# Editing a minibinder against a cupin protein

The surface covered by this 65-residue minibinder combined a largely hydrophobic pocket among the target's strands, a loop rich in alanine and proline, and neighboring helices. The target was a quercetin dioxygenase-like cupin family protein from Actinomycetes.

Target sequence: MDIELVTAADGELIDNGLLQIRIIEDGSNTGHRLGITEVRLGPAAAGPPQHLHRSHEETFYVVSGRVRFTSGQRHADLTAGGLVTAPIGVPHTFANPDTERGAVLLVTYTPDRYIGYFRDMARLDCGVDGLHESAYLELMSRYDTEPFPPR

Starting binder: MNKEEMEEFIEYFKEWYDTKDKKVQLKVSDMMPFVGYDEELLRESFSKLTDDQRKFLLKIIFFDI

Structure prediction before any mutation:
Amino acid sequence: MDIELVTAADGELIDNGLLQIRIIEDGSNTGHRLGITEVRLGPAAAGPPQHLHRSHEETFYVVSGRVRFTSGQRHADLTAGGLVTAPIGVPHTFANPDTERGAVLLVTYTPDRYIGYFRDMARLDCGVDGLHESAYLELMSRYDTEPFPPR
Amino acid sequence: MNKEEMEEFIEYFKEWYDTKDKKVQLKVSDMMPFVGYDEELLRESFSKLTDDQRKFLLKIIFFDI
């Protein structure tokens, strides 16, 4: 077995116009122990509601720019070199508070399964019928991800 | 979508929307005007979005990392 190389030009892109995920390691090279994405946030990019994961932990390493992390009532802005760990069951979200510059995160997933959430989310966009909201809620549940506060 | 699923979505949307700064709130309300979080009114407002607008909104709300 050899090392696996992924250059800056490689990786699977999932892009919604404000945020871009580049899947760098989907776990296939790590025995499904580790997934890795690069996440690019546009200026003032809004993050999702706070949420938590029941089946994996994450780390968010700030590669460049400023990222605001929120957990419960607490928040902090981090810049390049900063790290946030979101353990299993711990609520979190993020945003880019800088209105002029983008930000870049390297995110790890242990284990890798949650990478599938982004692939499945991208496939849901092909729907042509009314509201898609229930499909997204079901997808969250399938990947053991819950809104915070719960309801 | 059934009633329970719609109620869960409305709570998730409400938590998201209420926590955003005014610039984001104005962008959303310009795209999708709504009055309160009533199920029928909000469902009607969502139904009027273009496919691109709906994808944009849902992907931001559900971009759970």
């Amino acid at each position: 077995m050899d090392i696996e190389l992924v250059t800056a030009a490689d990786g699977e892109l999932i892009d919604n116009g404000l945020l871009q995920i580049r899947i760098i390691e989907d776990g296939s090279n790590t025995g499904h122990r580790l997934g890795i994405t690069e996440v690019r946030l546009g200026p003032a990019a809004a993050g999702p509601p706070q949420h938590l994961h029941r089946s994996h932990e994450e780390t968010f390493y700030v590669v460049s720019g400023r990222v605001r992390f929120t957990s419960g009532q607490r928040h902090a802005d981090l810049t390049a070199g900063g790290l946030v760990t979101a353990p299993i069951g711990v609520p979190h979200t993020f945003a880019n508070p800088d209105t002029e510059r983008g930000a870049v995160l390297l995110v790890t997933y242990t284990p890798d399964r949650y990478i599938g959430y982004f692939r499945d989310m991208a496939r849901l966009d092909c729907g042509v019928d009314g509201l898609h909201e229930s499909a997204y809620l079901e997808l969250m549940s399938r990947y053991d991800t819950e809104p915070f506060p719960p309801r | 979508m059934n009633k329970e699923e719609m109620e869960e979505f409305i709570e998730y949307f409400k938590e998201w929307y209420d926590t955003k700064d005014k610039k984001v709130q104005l962008k959303v309300s310009d795209m999708m005007p709504f009055v309160g979080y009533d199920e029928e009114l909000l469902r009607e407002s969502f139904s009027k979005l273009t496919d691109d607008q709906r994808k944009f909104l849902l992907k931001i709300i559900f971009f759970d990392i």

All structures and binding outcomes here were computed, and none was tested experimentally. Each mutant was made from and compared with the template, meaning the best design so far. At the start, the binder's tail, Phe62 to Ile65, reached into the pocket, while its first and fourth helices lay against the surrounding surface.

## Tyrosine 37 to leucine

In silico, changing tyrosine 37 to leucine lowered affinity relative to the template. This binder loop residue had made no steady contact with the target, and the mutant could not be placed reliably, so the contacts offered no explanation.

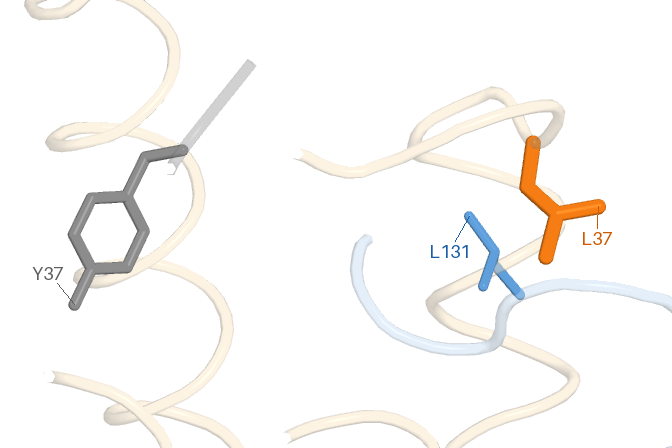
Tyrosine 37 to leucine, overlaid on the template's pose near target Leu131, with the old side chain gray, the new one orange and the target blue. In every panel, a dashed line is a polar contact in that particular model; some don't hold up in repeat predictions, and the text doesn't count them.

## Serine 47 to valine and lysine 59 to serine

The mutant with serine 47 to valine and lysine 59 to serine was predicted to bind worse than the template. Ser47, in the binder's third helix, had no lasting target contact, and Lys59, in the fourth, only grazed target Asn16 and Tyr136. The mutant's pose was uncertain, and neither edit could be singled out.

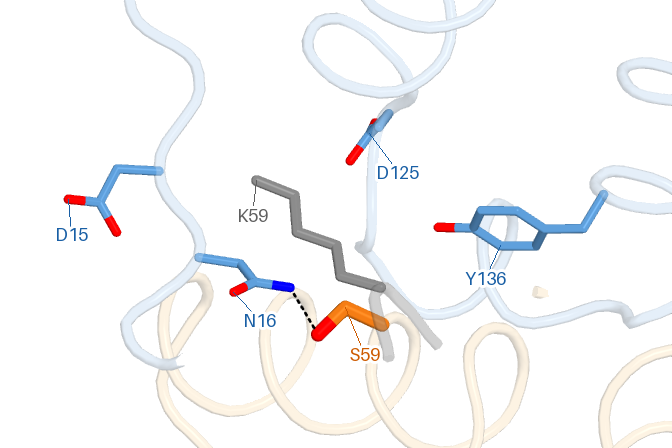
Lysine 59 to serine, with target Asp15, Asn16, Asp125 and Tyr136.

## Proline 33 to isoleucine and aspartate 64 to proline

The binder bearing proline 33 to isoleucine and aspartate 64 to proline far outperformed the template in prediction, and replaced it. In the second helix, Pro33 had made no steady contact, whereas Ile33 packed against target Gln50, Thr70 and Thr93 and formed a backbone-to-backbone hydrogen bond with Gln50. In the tail, Pro64 kept the aspartate's contacts with target His51, Tyr117, Met140 and Thr145, and its backbone hydrogen bond to Tyr114.

The pose shifted: the binder's first helix lost contacts with target Glu133 and Leu137, while its second gained contacts with Ala44 and Thr99. Isoleucine supplies a backbone NH that proline lacks, and Pro64 may have stiffened the tail and spared it from burying a charge. Their separate contributions remained unknown.

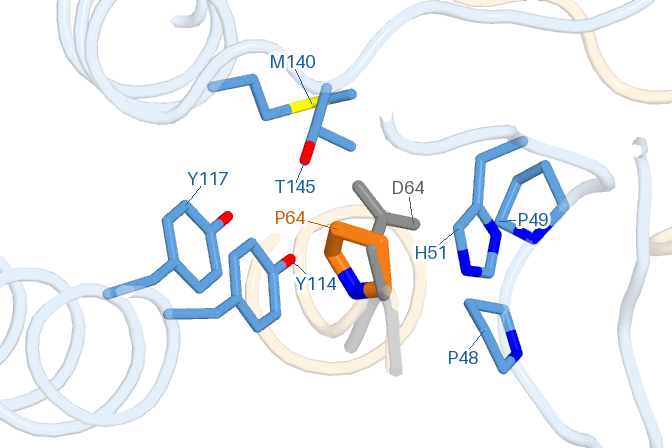
Aspartate 64 to proline, with target His51, Tyr114, Tyr117, Met140 and Thr145.

## Aspartate 38 to glutamate and lysine 59 to arginine

Changing aspartate 38 to glutamate and lysine 59 to arginine left the modelled grip about as it was. Loop residue 38 lost a faint contact with target Arg151. Arg59 formed a salt bridge with target Asp125 and packed against Asn16, but lacked the lysine's backbone hydrogen bond to that asparagine. The new charge pair brought no net benefit, and the template stayed.

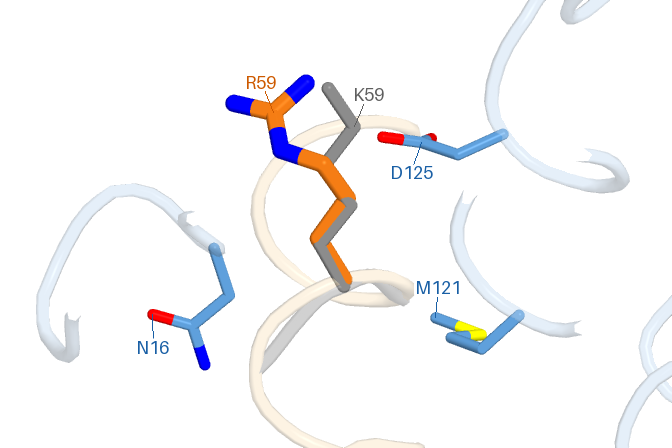
Lysine 59 to arginine, with target Asn16, Met121 and Asp125.

## Methionine 32 to valine

Predicted binding after methionine 32 to valine was worse than the template's. From the second helix, Met32 had covered target Pro48 and Pro49, but valine reached only Pro49. Its binder neighbor Ile33 also lost hold of target Gln50, and new fourth-helix contacts with target Leu131 and Asp125 did not compensate. A long, flexible side chain probably fitted the two proline rings better than a short, branched one.

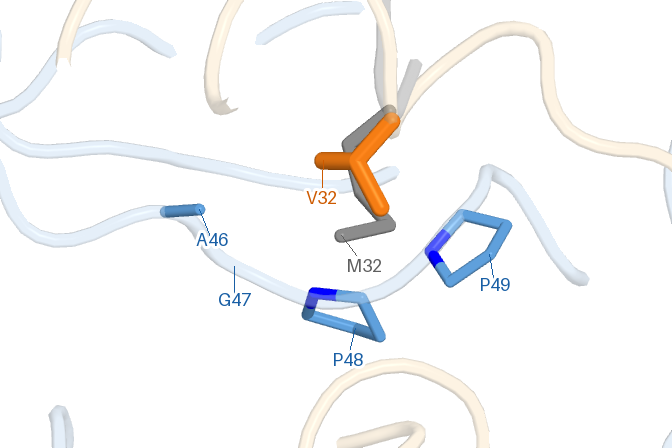
Methionine 32 to valine, with target Ala46, Gly47, Pro48 and Pro49.

## Phenylalanine 34 to proline

With phenylalanine 34 to proline, computed affinity was on par with the template's. Phe34, in the second helix, had only brushed target Gln50, Gly72 and Gln73, and proline made no steady contact. The ring apparently contributed little.

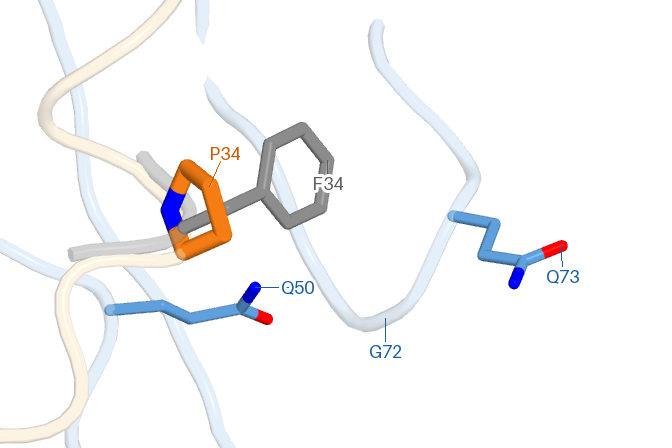
Phenylalanine 34 to proline, with target Gln50, Gly72 and Gln73.

## Tyrosine 37 to isoleucine

The tyrosine 37 to isoleucine mutant was predicted to bind about as well as the template. In the shifted pose, binder Tyr37 rested on target Pro49, Leu137, Met140 and Pro147. Isoleucine kept all but Met140, suggesting that an aliphatic side chain could serve this nonpolar patch.

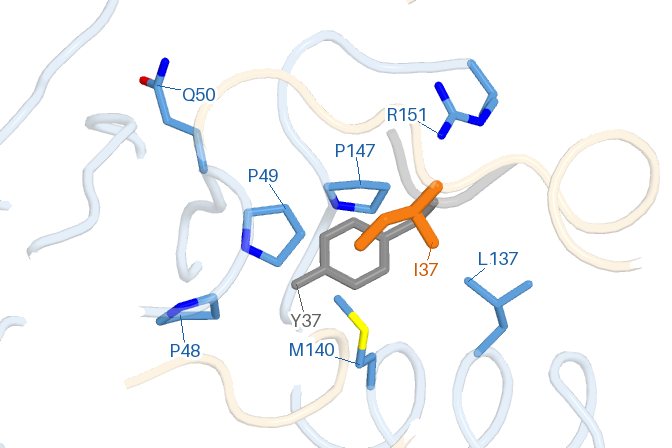
Tyrosine 37 to isoleucine, with target Pro49, Leu137, Met140 and Pro147.

## Leucine 58 to valine

The binder bearing leucine 58 to valine performed like the template in the model. The shorter fourth-helix residue stayed on target Tyr136 but no longer reached Leu131, and binder Leu42 left target Glu133. Neither lost contact seemed essential.

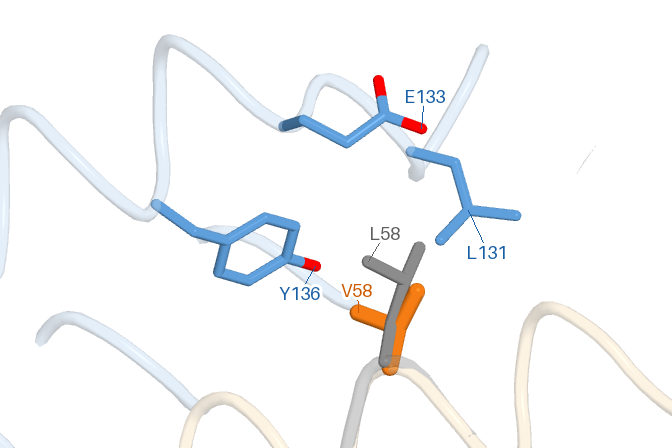
Leucine 58 to valine, with target Leu131, Glu133 and Tyr136.

## Phenylalanine 34 to alanine

Changing phenylalanine 34 to alanine kept the predicted grip much the same. The light contacts with target Gln50, Gly72 and Gln73 disappeared, and binder Ile33 slipped off target Thr93. Like proline, alanine indicated that this position did not need a large side chain.

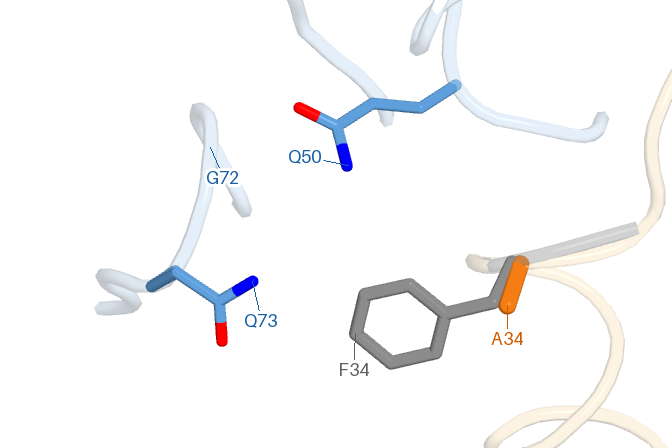
Phenylalanine 34 to alanine, with target Gln50, Gly72 and Gln73.

## Lysine 22 to aspartate and phenylalanine 63 to tyrosine

Computed binding after lysine 22 to aspartate and phenylalanine 63 to tyrosine was far worse than the template's. In the second helix, Asp22 lost the lysine's contact with target Thr99. In the tail, Phe63 had nestled among target Ile14, Asn16, Leu19, Ile21, Phe118 and Met121, but tyrosine lost Ile14, Ile21 and Phe118. The pose shifted, pulling binder Trp16 from target Leu18 and binder Gln25 from target Ala44.

A hydroxyl is costly to bury among nonpolar side chains, which may explain the decline, although Asp22 could also have contributed.

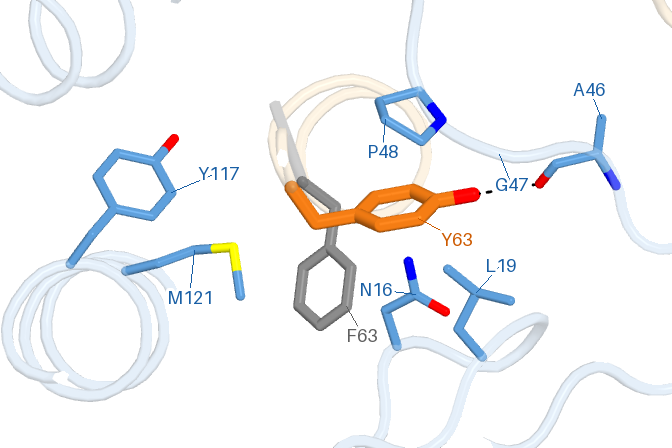
Phenylalanine 63 to tyrosine, with target Asn16, Leu19, Tyr117 and Met121.

## Glutamine 25 to leucine

In silico, glutamine 25 to leucine improved affinity, and this mutant became the template. Gln25, in the second helix, had touched target Ala44 and hydrogen-bonded to its backbone. Leucine gave up that bond but packed against both Ala44 and target Leu18. Binder Ile33 and Lys59 also lost their backbone hydrogen bonds to the target, so the gain plausibly came from covering nonpolar surface.

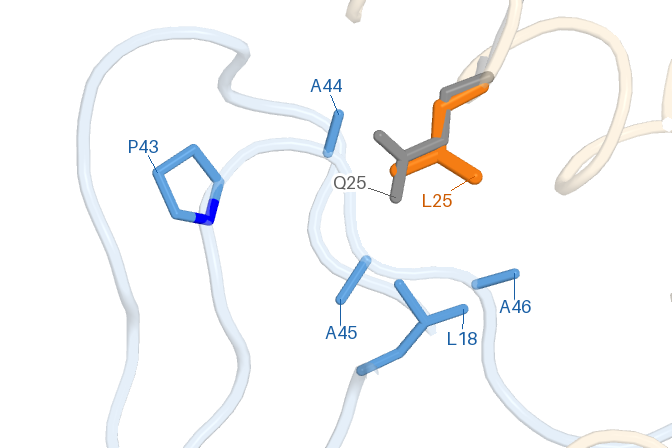
Glutamine 25 to leucine, with target Leu18, Pro43, Ala44, Ala45 and Ala46.

## Phenylalanine 56 to leucine

The phenylalanine 56 to leucine mutant was judged equivalent to the new template in predicted binding. From the fourth helix, Phe56 had lain against target Gly17 and Leu18, whereas leucine merely skimmed Asn16 and Gly17. The ring may have been dispensable because other binder residues, including Leu25, also covered target Leu18.

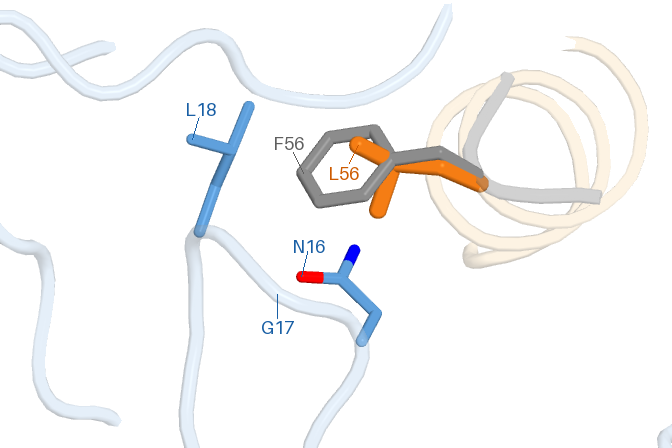
Phenylalanine 56 to leucine, with target Asn16, Gly17 and Leu18.

## Tyrosine 37 to leucine on the Leu25 template

The binder bearing tyrosine 37 to leucine matched the template in modelled binding. Leucine kept target Leu137, Met140 and Pro147 but lost Pro49, while binder Ile33 regained its hydrogen bond to target Gln50. The same edit had been unfavorable in the starting design, where position 37 made no steady contact, so its effect evidently depended on the rest of the binder.

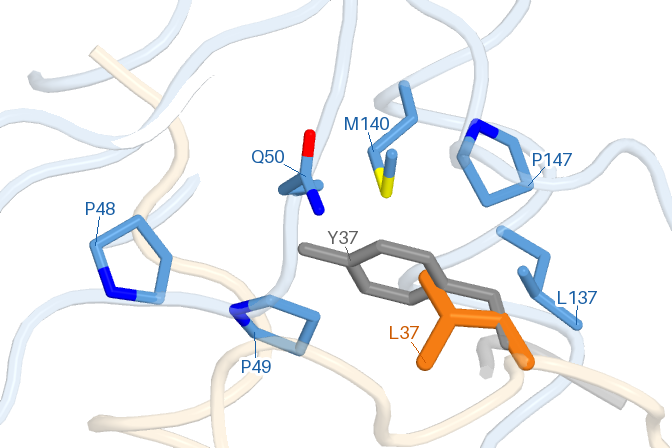
Tyrosine 37 to leucine, with target Pro49, Leu137, Met140 and Pro147.

## Tyrosine 37 to phenylalanine and isoleucine 65 to tryptophan

Changing tyrosine 37 to phenylalanine and isoleucine 65 to tryptophan loosened the predicted grip. Phe37 kept the tyrosine's contacts and added packing and a backbone hydrogen bond with target Arg151. The terminal Ile65 had sat among target Ile21, Val39, Phe60, Phe94, Tyr109 and Phe118, its backbone hydrogen-bonded to His51 and His92. Tryptophan lost that pocket, keeping the His51 bond and lying against target Pro48 instead. Its bulk was the likelier cause, though neither edit was tested alone.

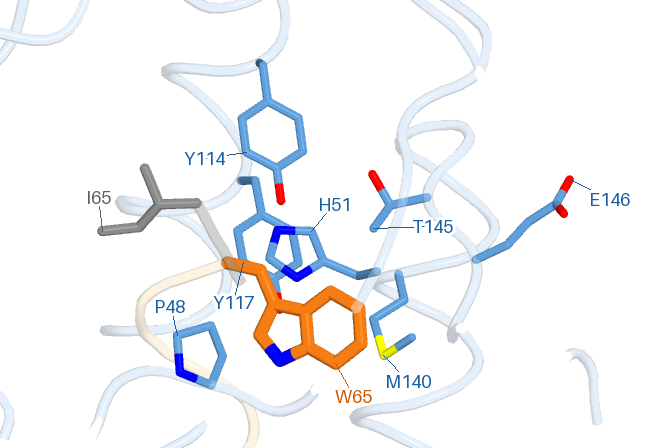
Isoleucine 65 to tryptophan, with target Pro48, His51, Tyr114 and Tyr117.

## Lysine 59 to arginine and phenylalanine 63 to leucine

Predicted binding after lysine 59 to arginine and phenylalanine 63 to leucine was on par with the template's. Arg59 left target Asp125 and gained a backbone hydrogen bond to Asn16. Leu63 lost target Ile14 and Leu19 but, unlike the earlier tyrosine, retained Ile21 and Phe118 along with Asn16 and Met121. Nonpolar character here seemed to matter more than an aromatic ring.

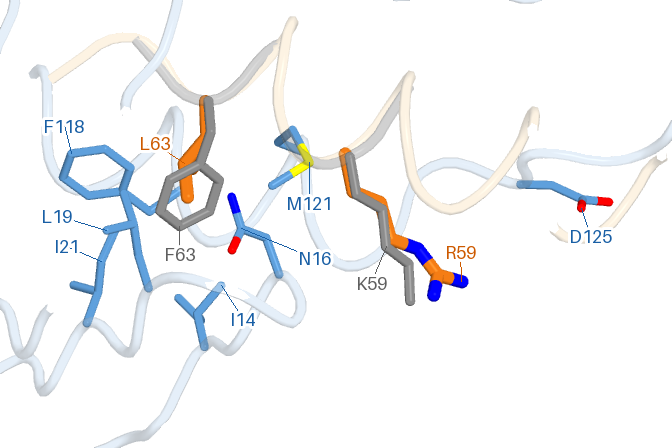
Phenylalanine 63 to leucine and lysine 59 to arginine, with target Asn16, Ile21, Phe118, Met121 and Asp125.

## Leucine 58 to glutamate

With leucine 58 to glutamate, computed affinity stayed level with the template's. Glutamate kept the contact with target Tyr136 and hydrogen-bonded to His132, but lay near the like charge of Glu133. These effects may have cancelled, or, as valine suggested, the position was simply tolerant.

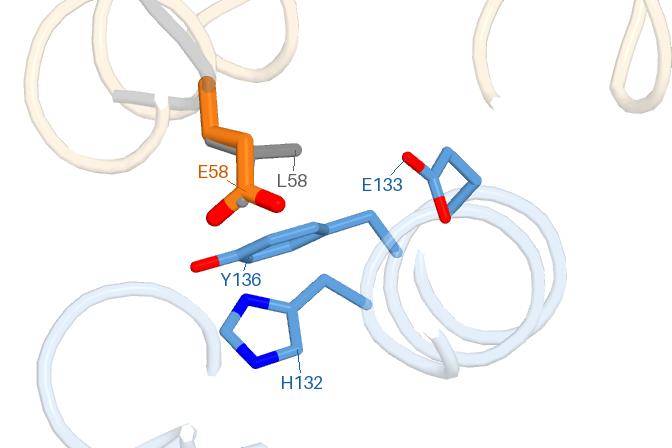
Leucine 58 to glutamate, with target His132, Glu133 and Tyr136.

## The resulting design and what the target favored

The best design carried glutamine 25 to leucine, proline 33 to isoleucine and aspartate 64 to proline. It was predicted to bind far better than the start, with a confidently modelled interface.

Final binder: MNKEEMEEFIEYFKEWYDTKDKKVLLKVSDMMIFVGYDEELLRESFSKLTDDQRKFLLKIIFFPI

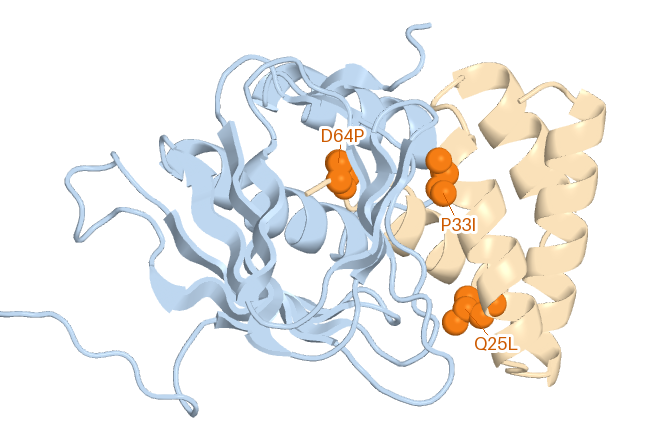
The final complex, with the target pale blue, the binder pale orange and the side chains that differ from the start as orange spheres.

The predictions favored a hydrophobic tail seated in the pocket. Binder Phe62, never edited, lay against target Tyr136, Leu137 and Met140. It was followed by phenylalanine or leucine at 63, proline at 64, and a compact Ile65 whose backbone reached target His51 and His92.

Along the binder's second helix, they favored nonpolar side chains: Leu25 across target Leu18 and Ala44, the long Met32 over Pro48 and Pro49, and Ile33, introduced together with Pro64, against Gln50 and Thr70. In this pose, binder position 37 accepted aromatic or aliphatic residues, and positions 34, 56 and 58 tolerated the edits tried.

The predictions argued against shortening binder Met32 to valine and, with the caution due to paired edits, against a hydroxyl at 63, an acid at 22 or a bulky ring at 65. Added polar contacts around the rim brought no predicted gain, whereas both improved designs extended nonpolar packing while keeping the tail in its pocket.